Designing a minibinder against Bifidobacterium phosphoribosylglycinamide synthetase

Target sequence: MSEEATTGGEANVANPWGADLDDPRLGLRIAAERLSLVRYVFLVQIEDGIATAAQRASLEYADAVLIGWPETDSHEVADLDGDQLATVGAQMELMERRILDFRRQERDGDVDGMTDTLVKVTECVAVIRGLYQPDFALPTFAEIQQVVQDEWDEDMDRIDADGAISTADQAEQETREADRRQTGHEGGVAA

Starting binder: MSRRAIRARAEGVLDMMSDDVDYPNAGMGELIDVLEEAEDEEVEELLEVAEELYDLMFDAYKNRGEIDEEEVQERFDELKERFEELFEKIFG

Folding the sequences together gives this model.
């Protein structure tokens, strides 16, 4: 096919709806909508339980990247050049592949996978937002993860002060028990 | 065919849908996929409405400036209201 994809190429990059859209800011809107939906699905997936530190970090990162999302016609939204639009398109393609992974993980009940993939989708959207809003301070996942870990550590210190068994003590006890059992472990590994 | 997976996507799509007919929100295709995979008679009408909404919104945007905006908006309002009714009936 000698089809010319170049006429609307930058505006068409990673557009699942077709080649006839000529809005260079549509990627900004699509990225927010895709991340918002993935976040909705993740929240429903974990609604019956207490969120782990990892799950909270992935959600807080998505929320941080989505907060205050600009209208596409806002003066705060930059006009992108062709190289920047190509980057938006590449990130949108990567985002969609990661969303397919997320759907597969959902079907398989792989909540840990969904947690990791939510972070990866959020990273794509953060790159896209950063191009359209270069002056907006976006956190990194590492920064969000550290905040959540600090909160978790404070909670654990409070629980330990109240007499709860620490994870380190339990792991050490399990190691000592494993060593004692090893004396009776058969060397049936003749293979 | 998780009812929770369908509910999450339908609720998210509805939250993102504007009052005026516009480019279909980026989750509608995924909602249609999940509804089709369910093969569930109880959500079949929701699937039909979602497909009509998707097609209407995409065609309206693709042909903007060449359509009867009042007629298209009226049909969109009807389908959106039906979508909301079905959502409440199914998940209410």
């Amino acid at each position: 096919m000698s089809e010319e994809a170049t006429t609307g190429g930058e505006a068409n990059v990673a557009n699942p709806w077709g080649a006839d859209l000529d809005d260079p800011r549509l990627g900004l809107r699509i990225a927010a909508e895709r991340l918002s939906l993935v976040r909705y699905v993740f929240l429903v997936q974990i609604e019956d339980g207490i969120a782990t530190a990892a799950q909270r970090a992935s959600l807080e990162y998505a929320d941080a990247v989505l907060i205050g999302w600009p209208e596409t016609d806002s003066h705060e939204v930059a006009d992108l050049d062709g190289d920047q639009l190509a980057t938006v398109g590449a990130q949108m393609e990567l985002m969609e592949r990661r969303i397919l992974d997320f759907r597969r993980q959902e079907r398989d009940g792989d909540v840990d996978g969904m947690t990791d993939t939510l972070v990866k989708v959020t990273e794509c959207v953060a790159v896209i937002r950063g191009l359209y809003q270069p002056d907006f301070a976006l956190p990194t996942f590492a920064e969000i993860q550290q905040v959540v870990q600090d909160e978790w550590d404070e909670d654990m210190d409070r629980i330990d002060a109240d007499g709860a068994i620490s994870t380190a003590d339990q792991a050490e006890q399990e190691t000592r028990e494993a060593d004692r059992r090893q004396t009776g472990h058969e060397g049936g590994v003749a293979a | 065919m998780s009812r929770r997976a369908i509910r999450a996507r339908a609720e998210g799509v509805l939250d993102m849908m504007s009052d005026d007919v516009d480019y279909p929100n980026a989750g509608m295709g995924e909602l249609i996929d999940v509804l089709e995979e369910a093969e569930d008679e109880e959500v079949e009408e929701l699937l039909e409405v979602a497909e009509e909404l998707y097609d209407l919104m995409f065609d309206a945007y693709k042909n903007r400036g060449e359509i009867d905006e009042e007629e298209v908006q009226e049909r969109f309002d009807e389908l959106k209201e039906r979508f909301e009714e079905l959502f409440e009936k199914i998940f209410g």

Every structure and binding change here is a computed prediction, not a laboratory measurement.

Variant 1. The edit is Ala5 to Thr, in the binder's first helix, where alanine grazes target Glu106. The short version: likely much worse binding. No reliable pose emerges. A β-branched side chain may fit poorly here or unsettle the helix.

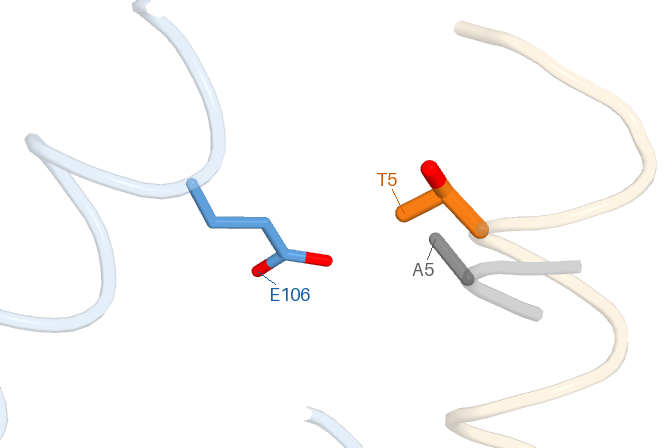
Ala5 to Thr near target Glu106, with the old side chain gray, the new one orange and target residues blue. Throughout, dashed lines are the polar contacts of just the one model drawn; the text goes by what most predictions agree on, which may be fewer bonds.

Variant 2. Gly12, further along that helix and just brushing target Leu37 and Tyr40, becomes Glu. With this edit, predicted binding weakens sharply. The binder finds no convincing placement, perhaps because glycine allows a close approach that a long side chain obstructs.

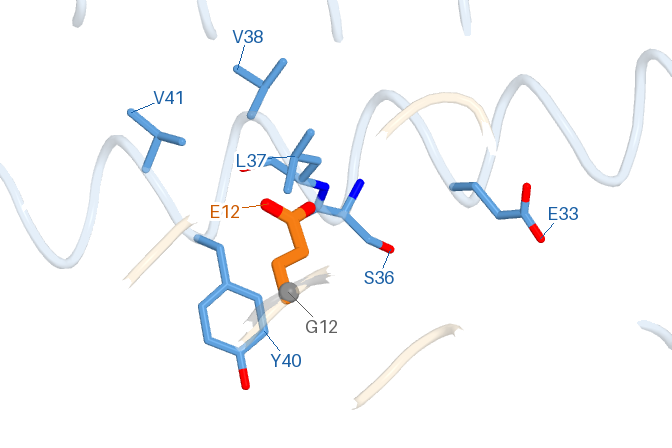
Gly12 to Glu, overlaid on the baseline pose, near target Glu33, Leu37 and Tyr40.

Variant 3. Val13 to Ile is paired with Glu30 to Ala. The valine lightly touches target Leu37, while the glutamate, in the second helix, forms a salt bridge with target Arg34 and lies against Arg103. Predicted binding strength seems far below the baseline's, and the pose is uncertain. Losing the salt bridge is a plausible cause, but the extra bulk at 13 could also matter.

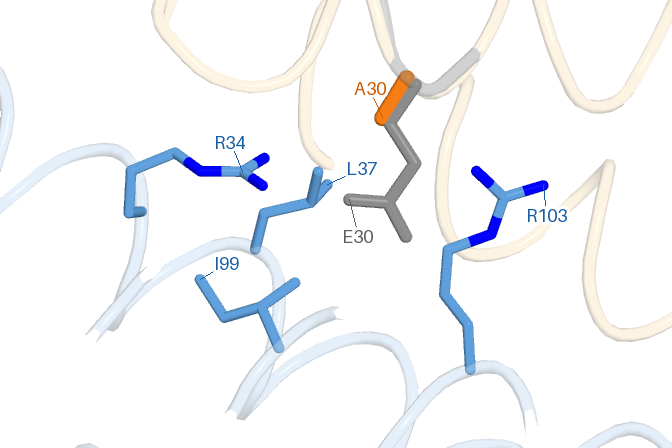
Glu30 to Ala, overlaid on the baseline pose, with target Arg34 and Arg103.

Variant 4. Tyr61 to Phe alters a third-helix residue that rests on target Leu21. This binder is a much weaker predicted hit than the baseline. It docks differently, with Phe61 against target Leu37, Tyr40 and Val41. The contacts do not explain why removing one hydroxyl changes so much.

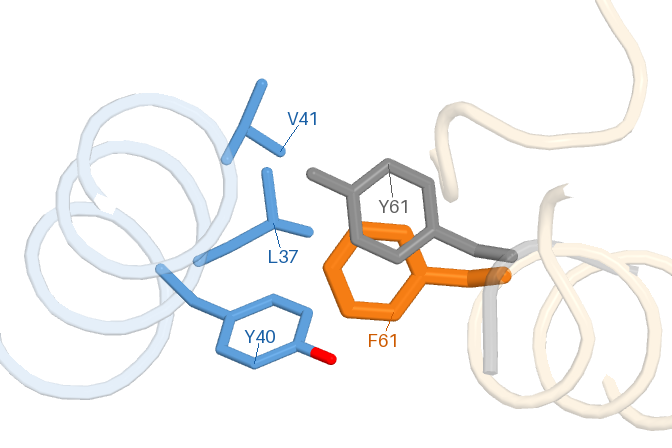
Tyr61 to Phe, with the old binder overlaid on the new pose, beside target Leu37, Tyr40 and Val41.

Variant 5. Glu30 to Arg reverses the charge that pairs with target Arg34 and neighbours Arg103. Following this edit, the modelled complex is far less stable, with no dependable pose. Repulsion from those two arginines is the likely reason.

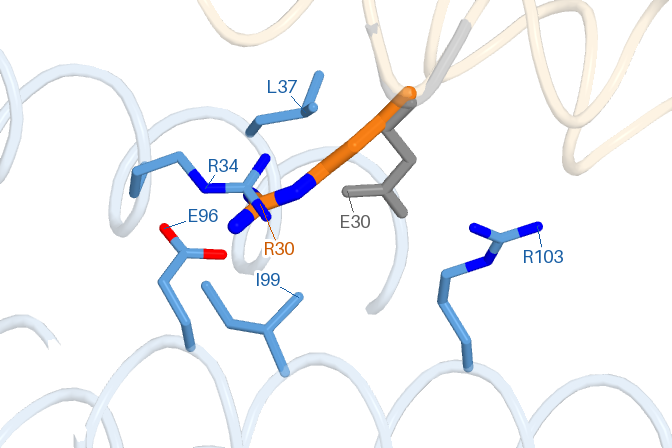
Glu30 to Arg, overlaid on the baseline pose, with target Arg34 and Arg103.

Variant 6. Asp22 to Ala comes with Phe58 to Tyr. The loop aspartate has no consistent target contact, and the third-helix phenylalanine sits against target Trp17. The short version: likely better binding. Tyr58 stays on Trp17, and Ala22 still makes no lasting contact. Elsewhere, binder Glu11 replaces Asp15 as the hydrogen-bond partner of target Tyr40, and binder Tyr61 gains a hydrogen bond to target Asp23. A small resettling of the interface may account for the gain, which cannot be assigned to either edit. Both enter the baseline.

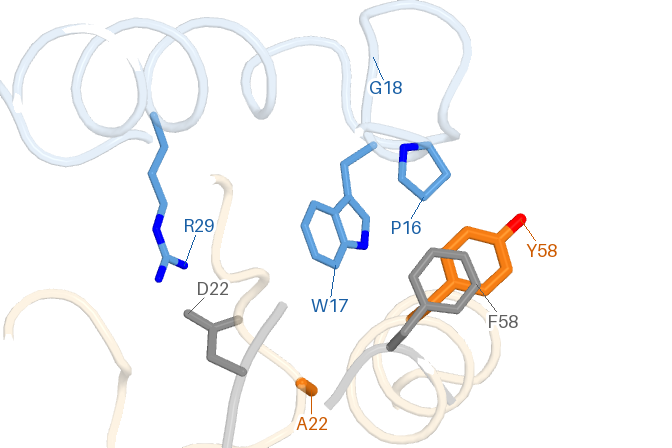
Phe58 to Tyr and Asp22 to Ala, with target Pro16, Trp17 and Arg29.

Variant 7. Gly12, still barely reaching target Leu37 and Tyr40, becomes Arg. With this edit, binding is expected to weaken. Arg12 lies against both residues, but binder Ala8 loses touch with target Val41. Since both charges fare poorly here, limited room seems the simpler explanation.

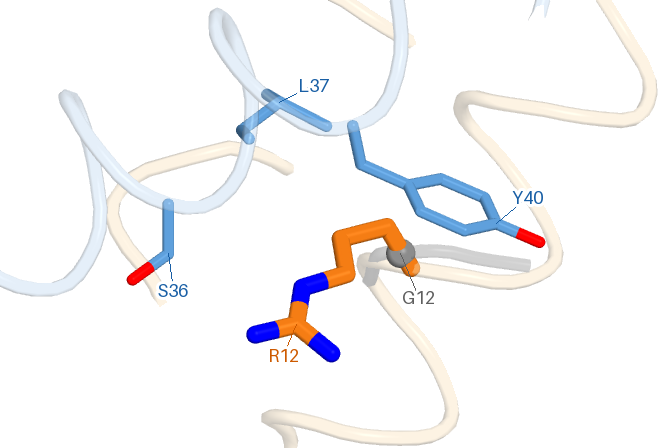
Gly12 to Arg beside target Ser36, Leu37 and Tyr40.

Variant 8. Gly29 to Ser changes a second-helix position with no regular target contact. Computed binding strength seems level with the baseline's. Serine makes no regular contact either, which probably explains the indifference. The baseline keeps glycine.

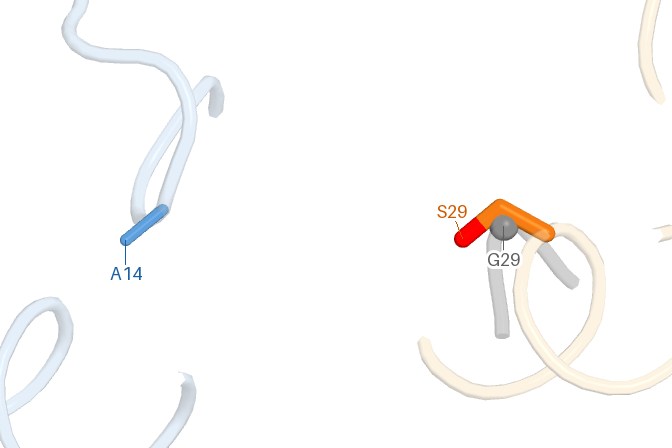
Gly29 to Ser, shown with target Ala14.

Variant 9. Arg4 to Leu and Arg9 to Glu both fall in the first helix. Arg4 forms salt bridges with target Glu47 and Asp48, rests on Val44 and hydrogen-bonds to its backbone. Arg9 touches target Val41 and pairs with Glu106, but sits near the like-charged Arg103. This binder is a far weaker predicted hit, without a trustworthy pose. Leucine cannot replace Arg4's polar bonds, and Glu9 may repel target Glu106; either could be responsible.

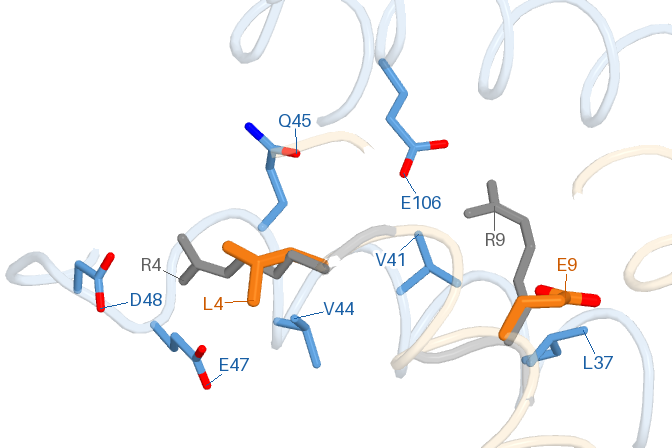
Arg4 to Leu and Arg9 to Glu, overlaid on the baseline pose, with target Val44, Glu47, Asp48 and Glu106.

Variant 10. Arg9 to Tyr changes the residue lying on target Val41, between its salt-bridge partner Glu106 and the like-charged Arg103. Following this edit, the complex is predicted to be more stable. Tyr9 nestles against target Leu37, Val41 and Arg103. Binder Met1 now reaches Arg103, while binder Ser2 hydrogen-bonds to Glu106 and Ala5 rests against it. A neutral ring probably suits this greasy patch with mixed charges at its rim, outweighing the lost salt bridge. Tyr9 joins the baseline.

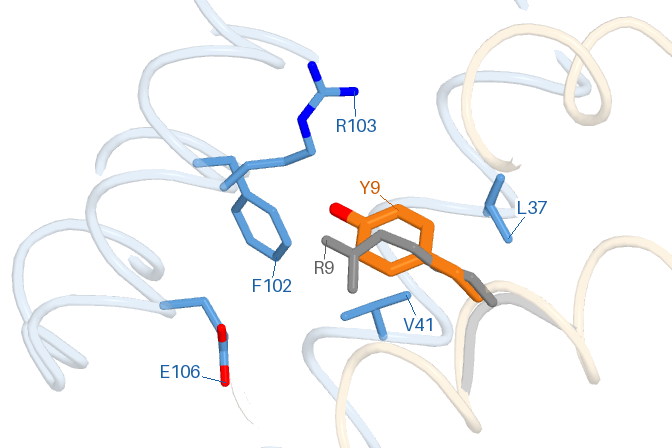
Arg9 to Tyr among target Leu37, Val41, Arg103 and Glu106.

Variant 11. Glu30 to Gln is combined with Lys62 to Ala. In the present baseline Glu30 leans on target Leu37, and Lys62, in the third helix, has no persistent contact. The short version: likely much worse binding. Gln30 touches target Arg34, Leu37 and Ile99, and Ala62 grazes Leu21, while binder Met16 leaves target Glu33. Negative charge at 30 may help even without a steady salt bridge, though the edit at 62 clouds that reading.

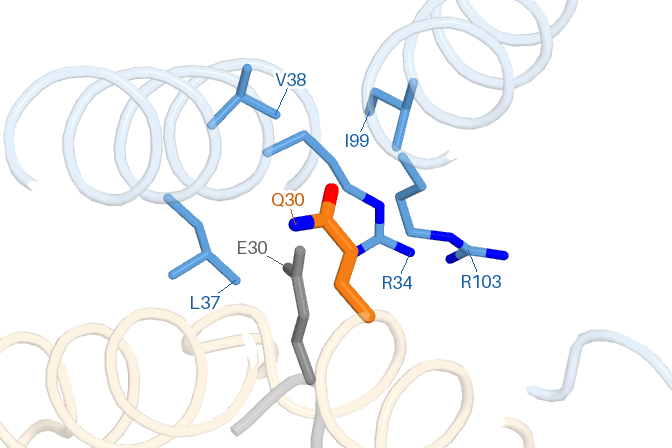
Glu30 to Gln with target Arg34, Leu37 and Ile99.

Variant 12. Met16 to Ile accompanies Glu30 to Ile. The methionine spans target Glu33, Ser36 and Leu37, and the glutamate also contacts Leu37. With these edits, modelled binding weakens. Ile16 no longer reaches Glu33, Ile30 meets target Arg34, Leu37 and Ile99, and binder Met1 and Ser2 lose their hold on the target. Added hydrophobic contact apparently fails to repay the shorter reach at 16, the missing charge at 30, or both.

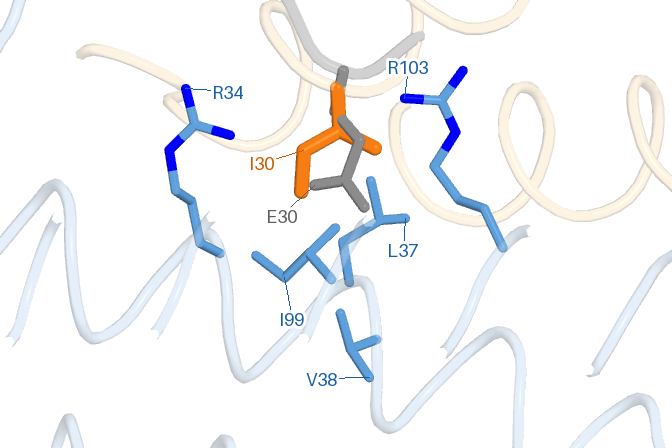
Glu30 to Ile with target Arg34, Leu37 and Ile99.

Variant 13. Ala5 to Asn is made alongside Glu37 to Arg. Ala5 sits against target Glu106, and Glu37, in the second helix, forms a salt bridge with target Arg103. Expected binding strength seems far lower than the baseline's. Asn5 hydrogen-bonds to target Gln45 and Glu106, but Arg37 lands near target Arg107, and binder Met1 and Tyr9 both come off Arg103. Trading attraction for repulsion looks costly, although Asn5 may share the blame.

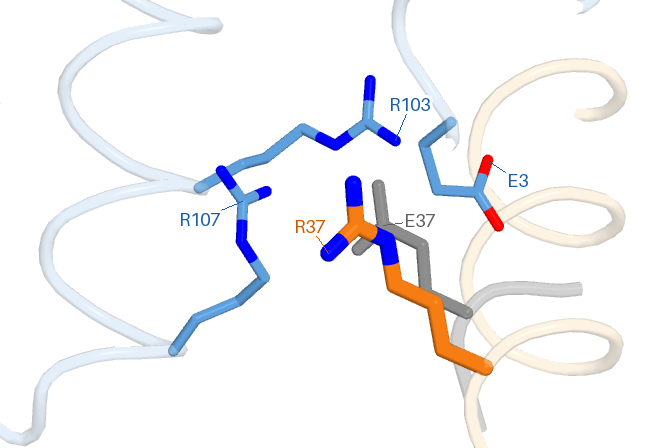
Glu37 to Arg near target Arg103 and Arg107.

Variant 14. Pro24 to Ser changes a loop residue that rests on target Trp17 and Leu26 and makes a backbone hydrogen bond to Arg29. This binder is a much weaker predicted hit than the baseline. Ser24 holds none of those contacts, and binder Tyr61 loses its bond to target Asp23. Proline probably supplies both a nonpolar surface and the rigidity that positions the loop.

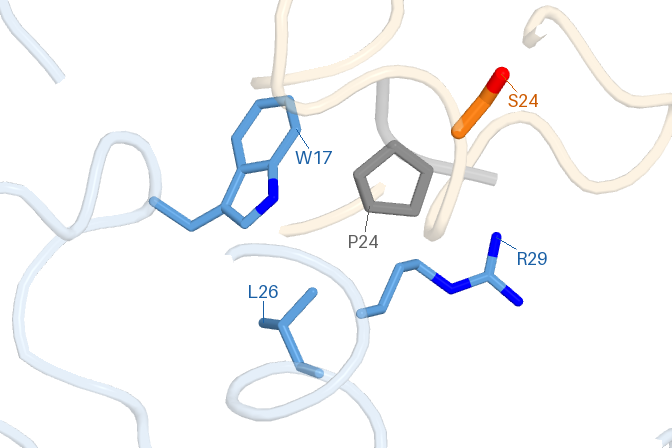
Pro24 to Ser with target Trp17, Leu26 and Arg29.

Variant 15. Tyr61 to Trp replaces a ring that now hydrogen-bonds to target Asp23 and lies on Leu26. Following this edit, the computed complex is about equally stable. Trp61 keeps Leu26 but drops the hydrogen bond, while binder Tyr58 and Lys62 gain polar contacts with target Asp20. These may offset that loss and others elsewhere, so the hydroxyl appears dispensable in this setting. The baseline retains tyrosine.

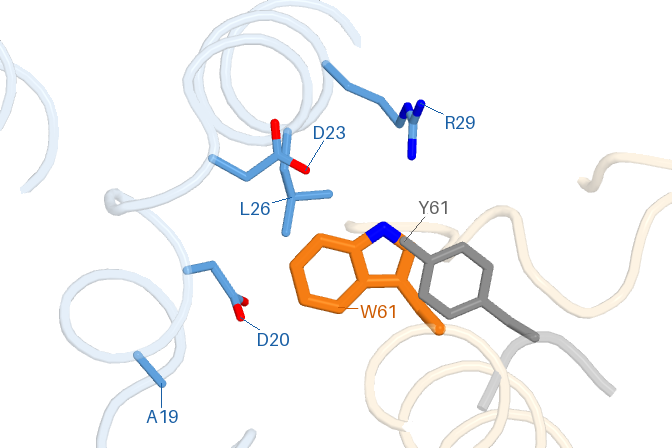
Tyr61 to Trp with target Asp20, Asp23 and Leu26.

Variant 16. Glu30 to Arg is tried on the current baseline, where the glutamate rests on target Leu37. The short version: likely much worse binding. Again no credible pose appears, consistent with repulsion from nearby target Arg34 and Arg103.

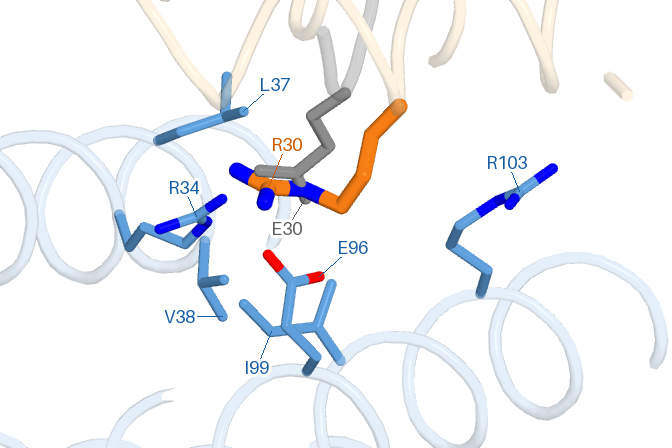
Glu30 to Arg, overlaid on the baseline pose, with target Arg34, Leu37 and Arg103.

The best design is variant 10, carrying Arg9 to Tyr, Asp22 to Ala and Phe58 to Tyr. It is predicted to bind far better than the start, with a confidently modelled interface.

Final binder: MSRRAIRAYAEGVLDMMSDDVAYPNAGMGELIDVLEEAEDEEVEELLEVAEELYDLMYDAYKNRGEIDEEEVQERFDELKERFEELFEKIFG

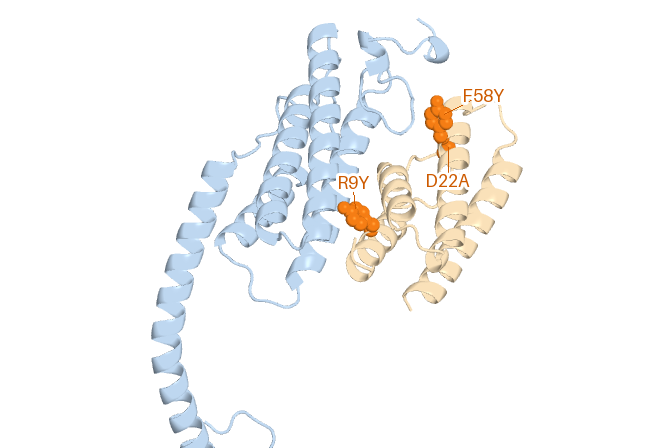
The final complex, with the target pale blue, the binder pale orange and side chains changed from the start as orange spheres.

For this target, the predictions favor a first helix lying close along target Leu37, Tyr40 and Val41, with small residues at binder positions 5 and 12, tyrosine at 9 and a long methionine at 16. The flanking charges appear to want complements: binder Arg4 for target Glu47 and Asp48, and binder Glu30, Asp33 and Glu37 for the basic patch around target Arg34 and Arg103. Of these charges, only Glu30 is tested alone, and the evidence for Met16 also comes from a paired edit. Around target Trp17 and Leu26, the models favor binder Pro24 and aromatic rings at 54, 58 and 61. Tyrosine or tryptophan serves at 61, whereas phenylalanine fares badly in the starting design. The predictions argue against bulk at 12, positive charge facing the target's arginines, and replacing the loop proline with a flexible polar residue.